The target was coenzyme PQQ synthesis protein D (PqqD) from Planctomycetota.

Target sequence: MERWVVVGDDAVIEQLSETAWAVFNNNYWDSAVLGPIDMAVYNLLRQNVVPLSTTSLVESLVSDADADQRDSLSDYCVECLRQMETLGLVYAVDRERA

Starting binder sequence: MSIEKLKELIDELYEELNGEDVDYEEVFREFREYFEDVADEEEGEKLVRLFDRIVSNKKDKNSKKFLRKMLRMFRKVLDELLKILEEEEEQ

Here is the predicted structure of the unmutated complex.
């Protein structure tokens, strides 16, 4: 139901290792280190013109080999989005007016 | 130097900011130089790049307030990085 959007161009992102990305938000002066799933979600949102739902994000992340893990990935994706929202990296767009 | 040692140096520098007669320009330069001594040269370069990208957008980079925020931010980044590296070793 909710759709997600990246907050502007205020984030500085630097890959520190194969599995770790440092992210800094200029507006909130806050930082975190994100893992590969977080970065995949974030990049999918950055690359798309329109807001994306968790269903669309999960479908983009799931391969045929991973179909059995769809529900778990969906829950994890929601958790990633909430964590990134707390850091000010993304925000939810409900079809307006929650 | 290791990431653990780097974090210790950052904590020491944070305490120095609370002292008297602090030369903030010297603290700023010292802070940046720590990353050049990181044992893994590639990690050091990435941390310097992160530092420089954050600083490039700021005009008051030699203030106590700015330095405290930078030190706190990097301490958090290093803590989280260490946790990720430790989890990878356990697997």
């Amino acid at each position: 139901m909710e759709r997600w959007v990246v907050v502007g161009d205020d984030a500085v992102i630097e890959q520190l290792s194969e599995t770790a990305w440092a992210v800094f938000n200029n507006n909130y002066w806050d930082s975190a280190v994100l893992g590969p799933i977080d970065m995949a979600v974030y990049n999918l949102l950055r690359q798309n013109v329109v807001p994306l739902s968790t269903t669309s994000l999960v479908e983009s992340l799931v391969s045929d080999a991973d179909a059995d893990q769809r529900d778990s990935l969906s829950d994890y994706c929601v958790e990633c989005l909430r964590q990134m929202e707390t850091l000010g990296l993304v925000y939810a767009v409900d079809r307006e007016r929650a | 130097m290791s990431i653990e040692k780097l974090k210790e140096l950052i904590d020491e520098l944070y305490e120095e900011l609370n002292g008297e007669d602090v030369d903030y320009e010297e603290v700023f330069r010292e802070f940046r130089e720590y990353f050049e001594d990181v044992a893994d040269e590639e990690e050091g370069e990435k941390l310097v790049r992160l530092f420089d990208r954050i600083v490039s957008n700021k005009k008051d980079k030699n203030s106590k307030k700015f330095l405290r925020k930078m030190l706190r931010m990097f301490r958090k980044v290093l803590d989280e990085l260490l946790k990720i590296l430790e989890e990878e070793e356990e697997q």

Nothing was measured in the laboratory, so every structure and outcome below is a computed prediction.

The first step was I54K/K76L/L81N, which our model estimated to diminish binding. In the starting design, I54 on binder helix 3 rested against target F24. On helix 4, K76 formed a salt bridge with target D30 and a hydrogen bond to the S31 backbone, while L81 grazed target L16, A20 and V33. The variant could not be placed reliably. Polar side chains may have suited the two nonpolar sites poorly, but no single mutation could be blamed. The starting design remained the current lead.

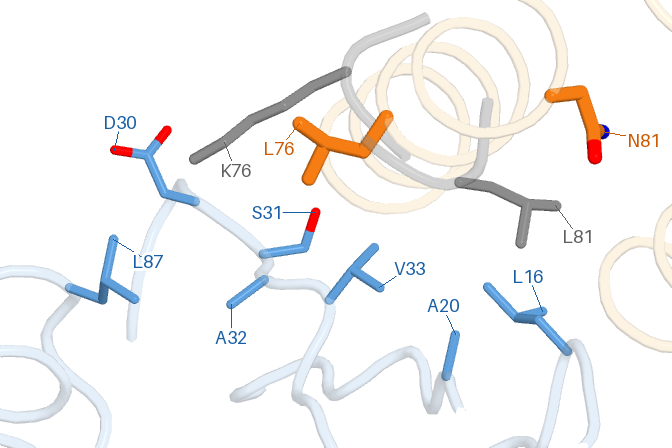
K76L and L81N near target L16, D30, S31 and V33, with old side chains in gray, new ones in orange and target residues in blue. Dashes in these pictures mark polar contacts in a single prediction; the text counts only contacts that most of the models share.

If L50I/K69L/E80F was introduced, the binder was predicted to bind worse. Binder L50 had lain against target E14, K69 against W29, and E80 against A32 and V33, with a hydrogen bond to the V33 backbone. No dependable binding arrangement emerged to show which replacement mattered, and all three were dropped.

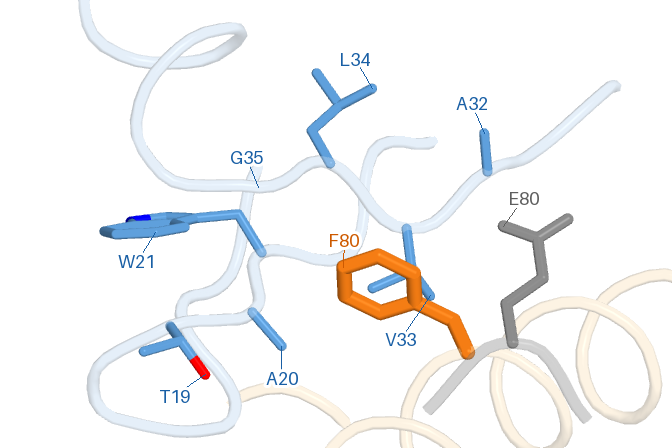
E80F near target A20, A32 and V33, with the variant superimposed on the earlier design's pose.

With M73F, recognition of the target was expected to improve. The methionine on helix 4 had touched target F24 and S31, and the ring reached A22 and V23 as well. The binder also shifted: its I54 gained target V12, and its F66 and K69 gained F24, while its K46, R49 and K58 lost packing against L16, E14 and W29, respectively. Phenylalanine plausibly suited this largely nonpolar strand surface, although the benefit need not have come from its extra contacts. This variant became the current lead.

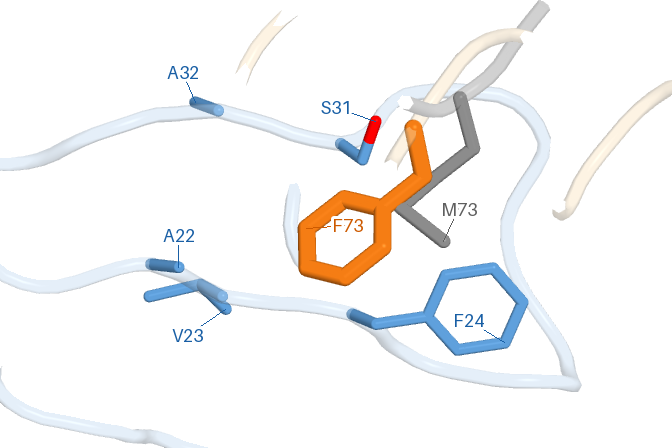
M73F beside target A22, V23, F24 and S31.

With F73D in place, the binder appeared to underperform the current lead in the prediction. Aspartate still touched target F24 and S31 but not A22 or V23, and the binder moved again, taking its F66 and K69 off F24. Holding a charge against an aromatic ring, partly away from water, was a likely cost. F73 was retained.

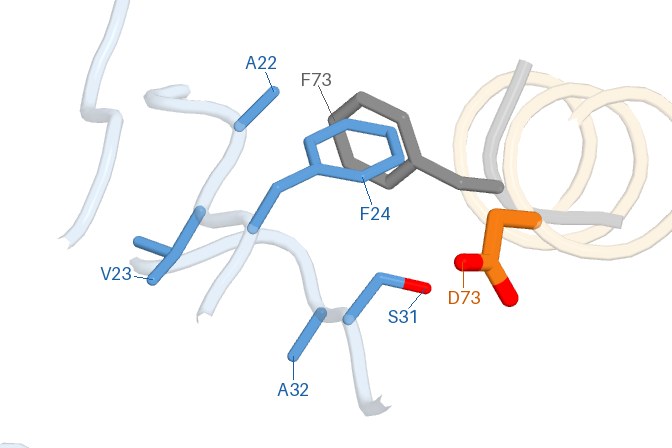
F73D beside target A22, V23, F24 and S31.

The N57H/F73W/K76Y change seemed to hurt predicted binding severely. Binder N57 had only skimmed target D10, V12 and N26, whereas F73 sat on the patch around F24 and K76 bonded to the S31 backbone. Three bulky rings may have crowded the interface, but the variant had no trustworthy placement in which to check this. It was discarded.

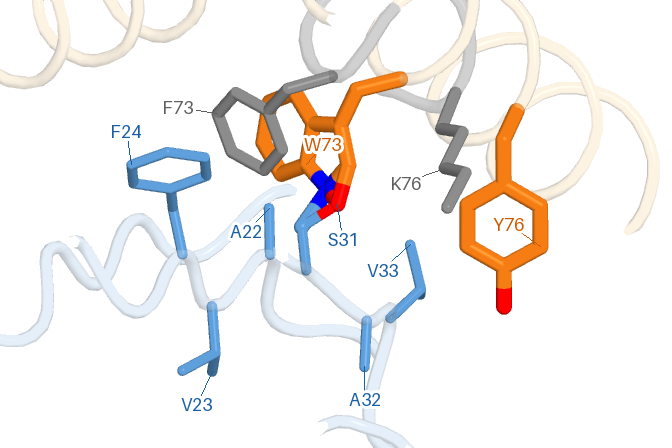
F73W and K76Y near target A22, F24, S31 and V33.

Our model estimated that K69R/K76L/E80A left binding about the same. On helix 4, arginine preserved K69's contact with target F24 and its hydrogen bonds to the backbone of loop residues N26 and Y28. L76 leaned on target S31 instead of bonding to it, and A80 kept V33 but gave up L16 and A20. The set was tolerated, though opposing effects could have cancelled, and it was not adopted.

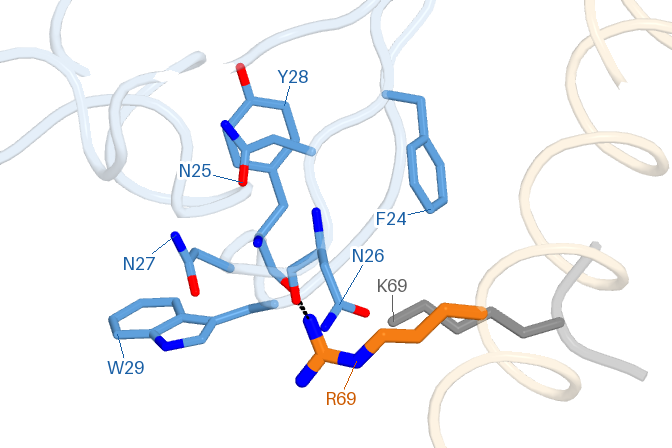
K69R beside target F24, N26, Y28 and W29.

If K69I was made alone, the binder was predicted to bind about equally well. Isoleucine stayed against target F24 but could not donate the hydrogen bonds to N26 and Y28, while binder L81 gained a contact with target L16. Those loop bonds therefore seemed dispensable, perhaps because water could satisfy the same backbone groups. The current lead kept K69.

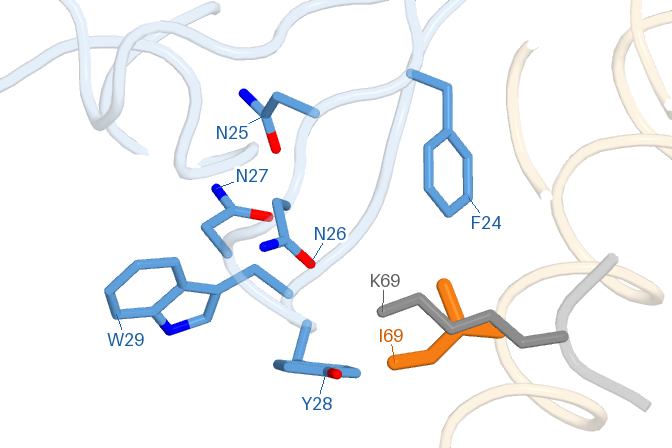
K69I beside target F24, N26, Y28 and W29.

With L50H, recognition was expected to deteriorate sharply. The leucine on helix 3 had rested against target E14, and without it the model found no convincing way to seat the binder. Although glutamate ends in a charge, its stem is hydrocarbon, and leucine probably fitted against it better than a rigid, polar ring could. L50 stayed.

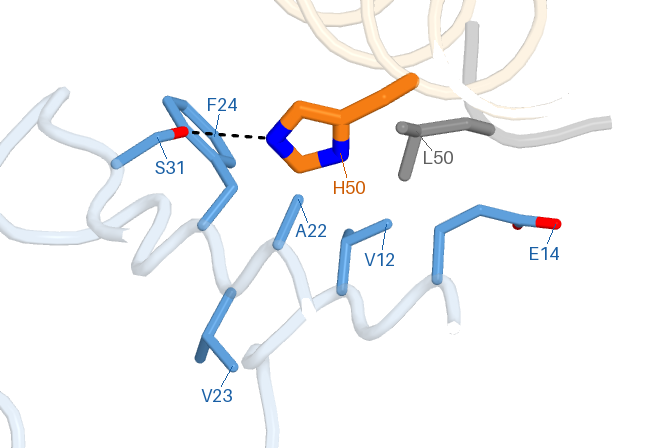
L50H near target V12, E14, A22 and F24.

With F73A in place, the binder appeared to match the current lead in predicted binding. Alanine touched target F24, and its backbone formed a hydrogen bond to S31. The binder shifted so that its F66 and K69 left F24, while its K46 and L47 met target L16 and its R49 met E14. These contacts may have compensated for the missing ring. Since aspartate had fared worse here, avoiding charge seemed more important than bulk. F73 was kept.

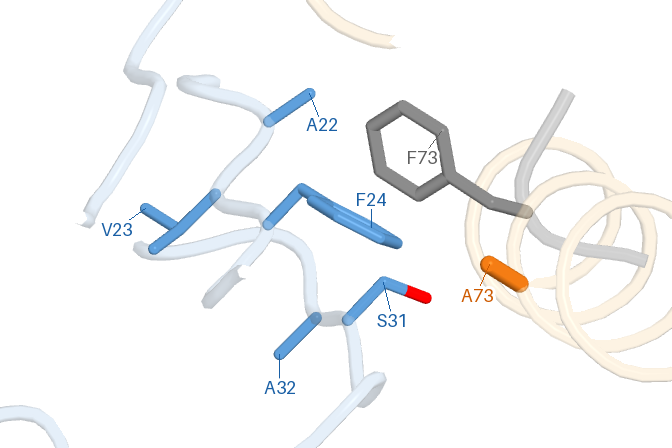
F73A beside target A22, V23, F24 and S31.

The M70L change seemed to help predicted binding. Methionine on helix 4 had pressed against target F24, whereas leucine scarcely reached it. Elsewhere, binder K76 regained its salt bridge with target D30, and binder R49 lost one with E14. These contacts did not readily explain the gain, but L70 entered the current lead.

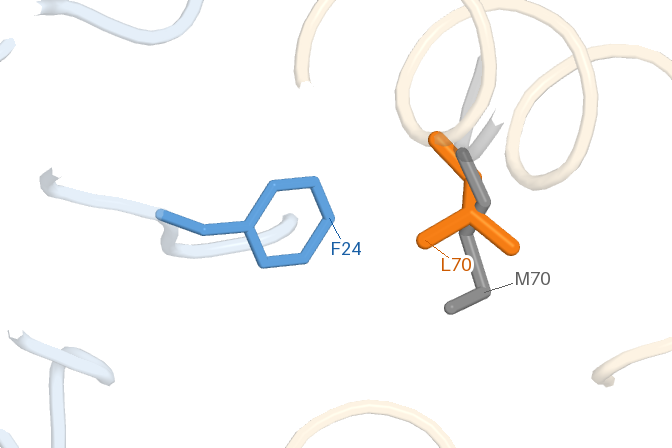
M70L beside target F24.

Our model estimated that F35L made no real difference to binding. Neither side chain at this site on binder helix 2 made lasting contact with the target, which was consistent with the result. The mutation was not carried forward.

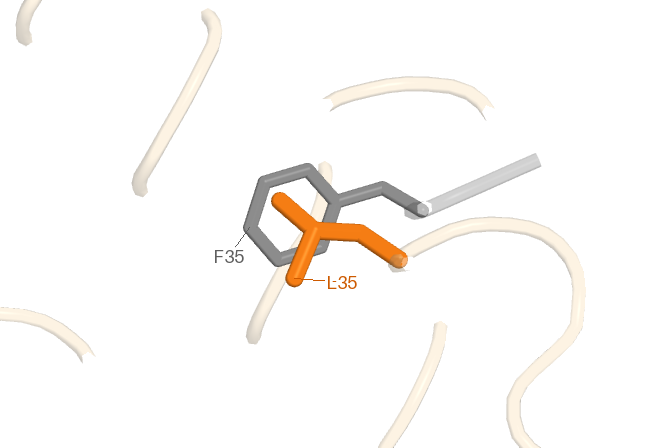
F35L, with no target residue close enough to be drawn.

If R53K/I54A/E80L was introduced, the binder was predicted to bind far worse, and its position became uncertain. Binder R53 had lain on target V12, bonded to the I13 backbone and paired with E14. Binder I54 had covered target V12 and F24, and E80 had touched L16, A20 and V33. Lysine lacks arginine's broad array of hydrogen bond donors, and alanine offers little surface, so helix 3 may have lost its hold. The individual effects could not be separated, and the set was rejected.

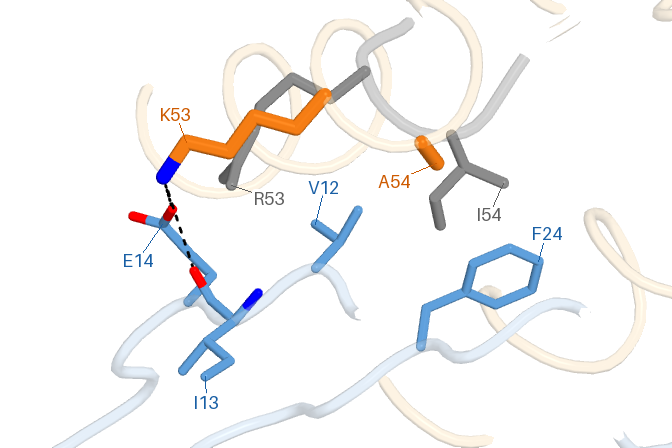
R53K and I54A near target V12, I13, E14 and F24.

With S2T/K58N/K61R, recognition was expected to improve. Binder loop positions 2 and 61 had no persistent target contact before or after. At position 58 on helix 3, lysine had brushed target N26, and asparagine brushed both N26 and F24. Binder R49 recovered its salt bridge with target E14, which may have contributed, but the contacts singled out none of the mutations. All three joined the current lead.

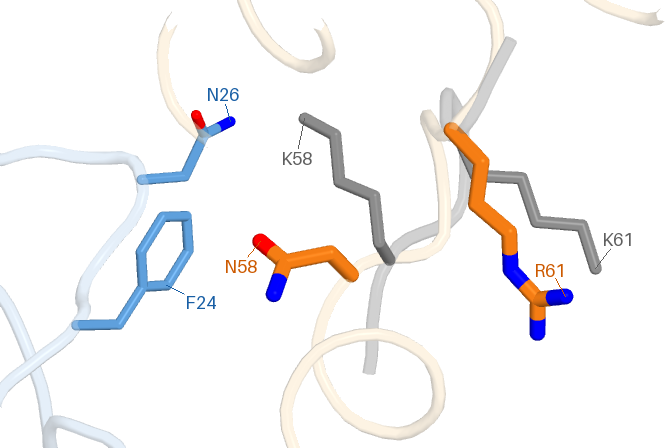
K58N and K61R near target F24 and N26.

With K76M in place, the binder appeared to underperform the current lead in the model. Methionine lay along target S31, A32 and V33, but forfeited lysine's salt bridge with D30 and hydrogen bond to the S31 backbone. The added packing apparently did not repay those polar contacts, although K76L had been tolerated alongside other mutations. K76 was retained.

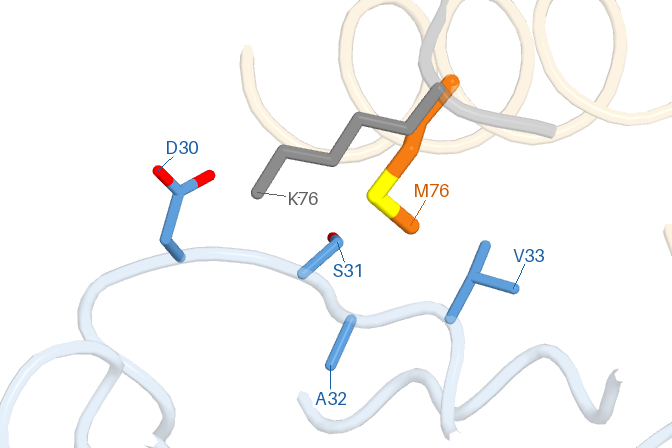
K76M beside target D30, S31, A32 and V33.

The N57A/N62I/K65R/L81F change seemed to help predicted binding. Binder position 57 traded a faint contact with target V12 for one with N26, and loop position 62 remained out of steady contact. On helix 4, R65 newly lay against target W29, while F81 touched L16 as leucine had. Binder K46 gained packing on target E14 and a bond to the Q15 backbone, and binder N58 bonded to N26. Meanwhile, binder F66 left N26, and K69 lost its bonds to the target loop. Arginine's flat, charged end suits a tryptophan ring and may have contributed, but the credit belonged to the set, which became the current lead.

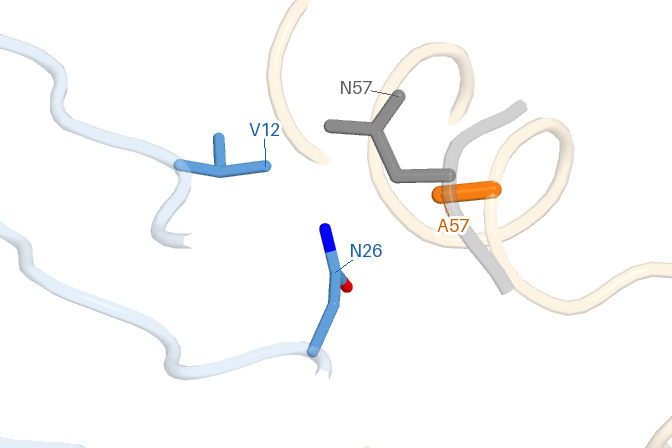
N57A near target V12 and N26.

K76M was then tried on this background, and our model again estimated that it diminished binding. Here lysine bonded to the target S31 backbone without pairing with D30, and methionine replaced that bond with packing on S31 and A32. A lost salt bridge was thus unlikely to be the whole explanation. K76 stayed.

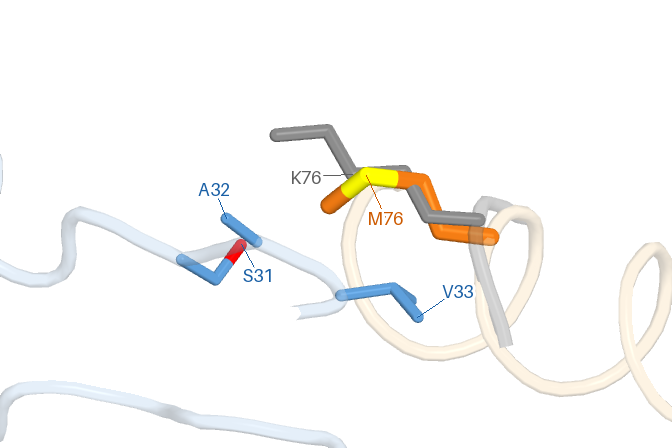
K76M beside target S31, A32 and V33.

The best design overall carried S2T/N57A/K58N/K61R/N62I/K65R/M70L/M73F/L81F. It had a confidently modelled interface and was predicted to bind far better than the start.

Final binder sequence: MTIEKLKELIDELYEELNGEDVDYEEVFREFREYFEDVADEEEGEKLVRLFDRIVSANKDRISKRFLRKLLRFFRKVLDEFLKILEEEEEQ

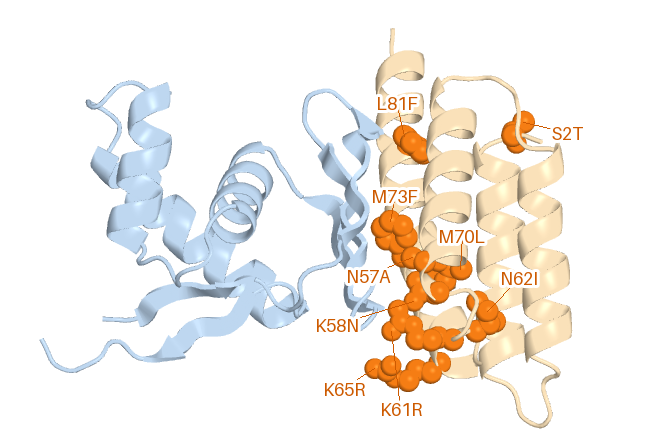
The whole final complex, with the target in pale blue, the binder in pale orange and side chains that differ from the start as orange spheres.

The predictions favored a binder that laid two helices across the target's strands, with nonpolar contacts flanked by polar ones. On helix 3, they favored leucine at 50 against target E14, where histidine was very costly. Binder R53 and I54 held the region around target V12, E14 and F24, though they were changed only in combinations, and K46 and R49 added polar contacts nearby.

On helix 4, position 73 preferred phenylalanine or alanine over target F24, and leucine outperformed methionine at 70. Lysine was favored at 76, beside the target S31 backbone, while positions 69 and 80 seemed more forgiving. In the best design, binder N58, R61, R65, F66 and K69 gathered around target W29, and binder V77, E80 and F81 covered target L16, although their separate contributions were not established. The clearest things to avoid, according to the predictions, were a polar ring at binder position 50, a negative charge at 73 and methionine at 76.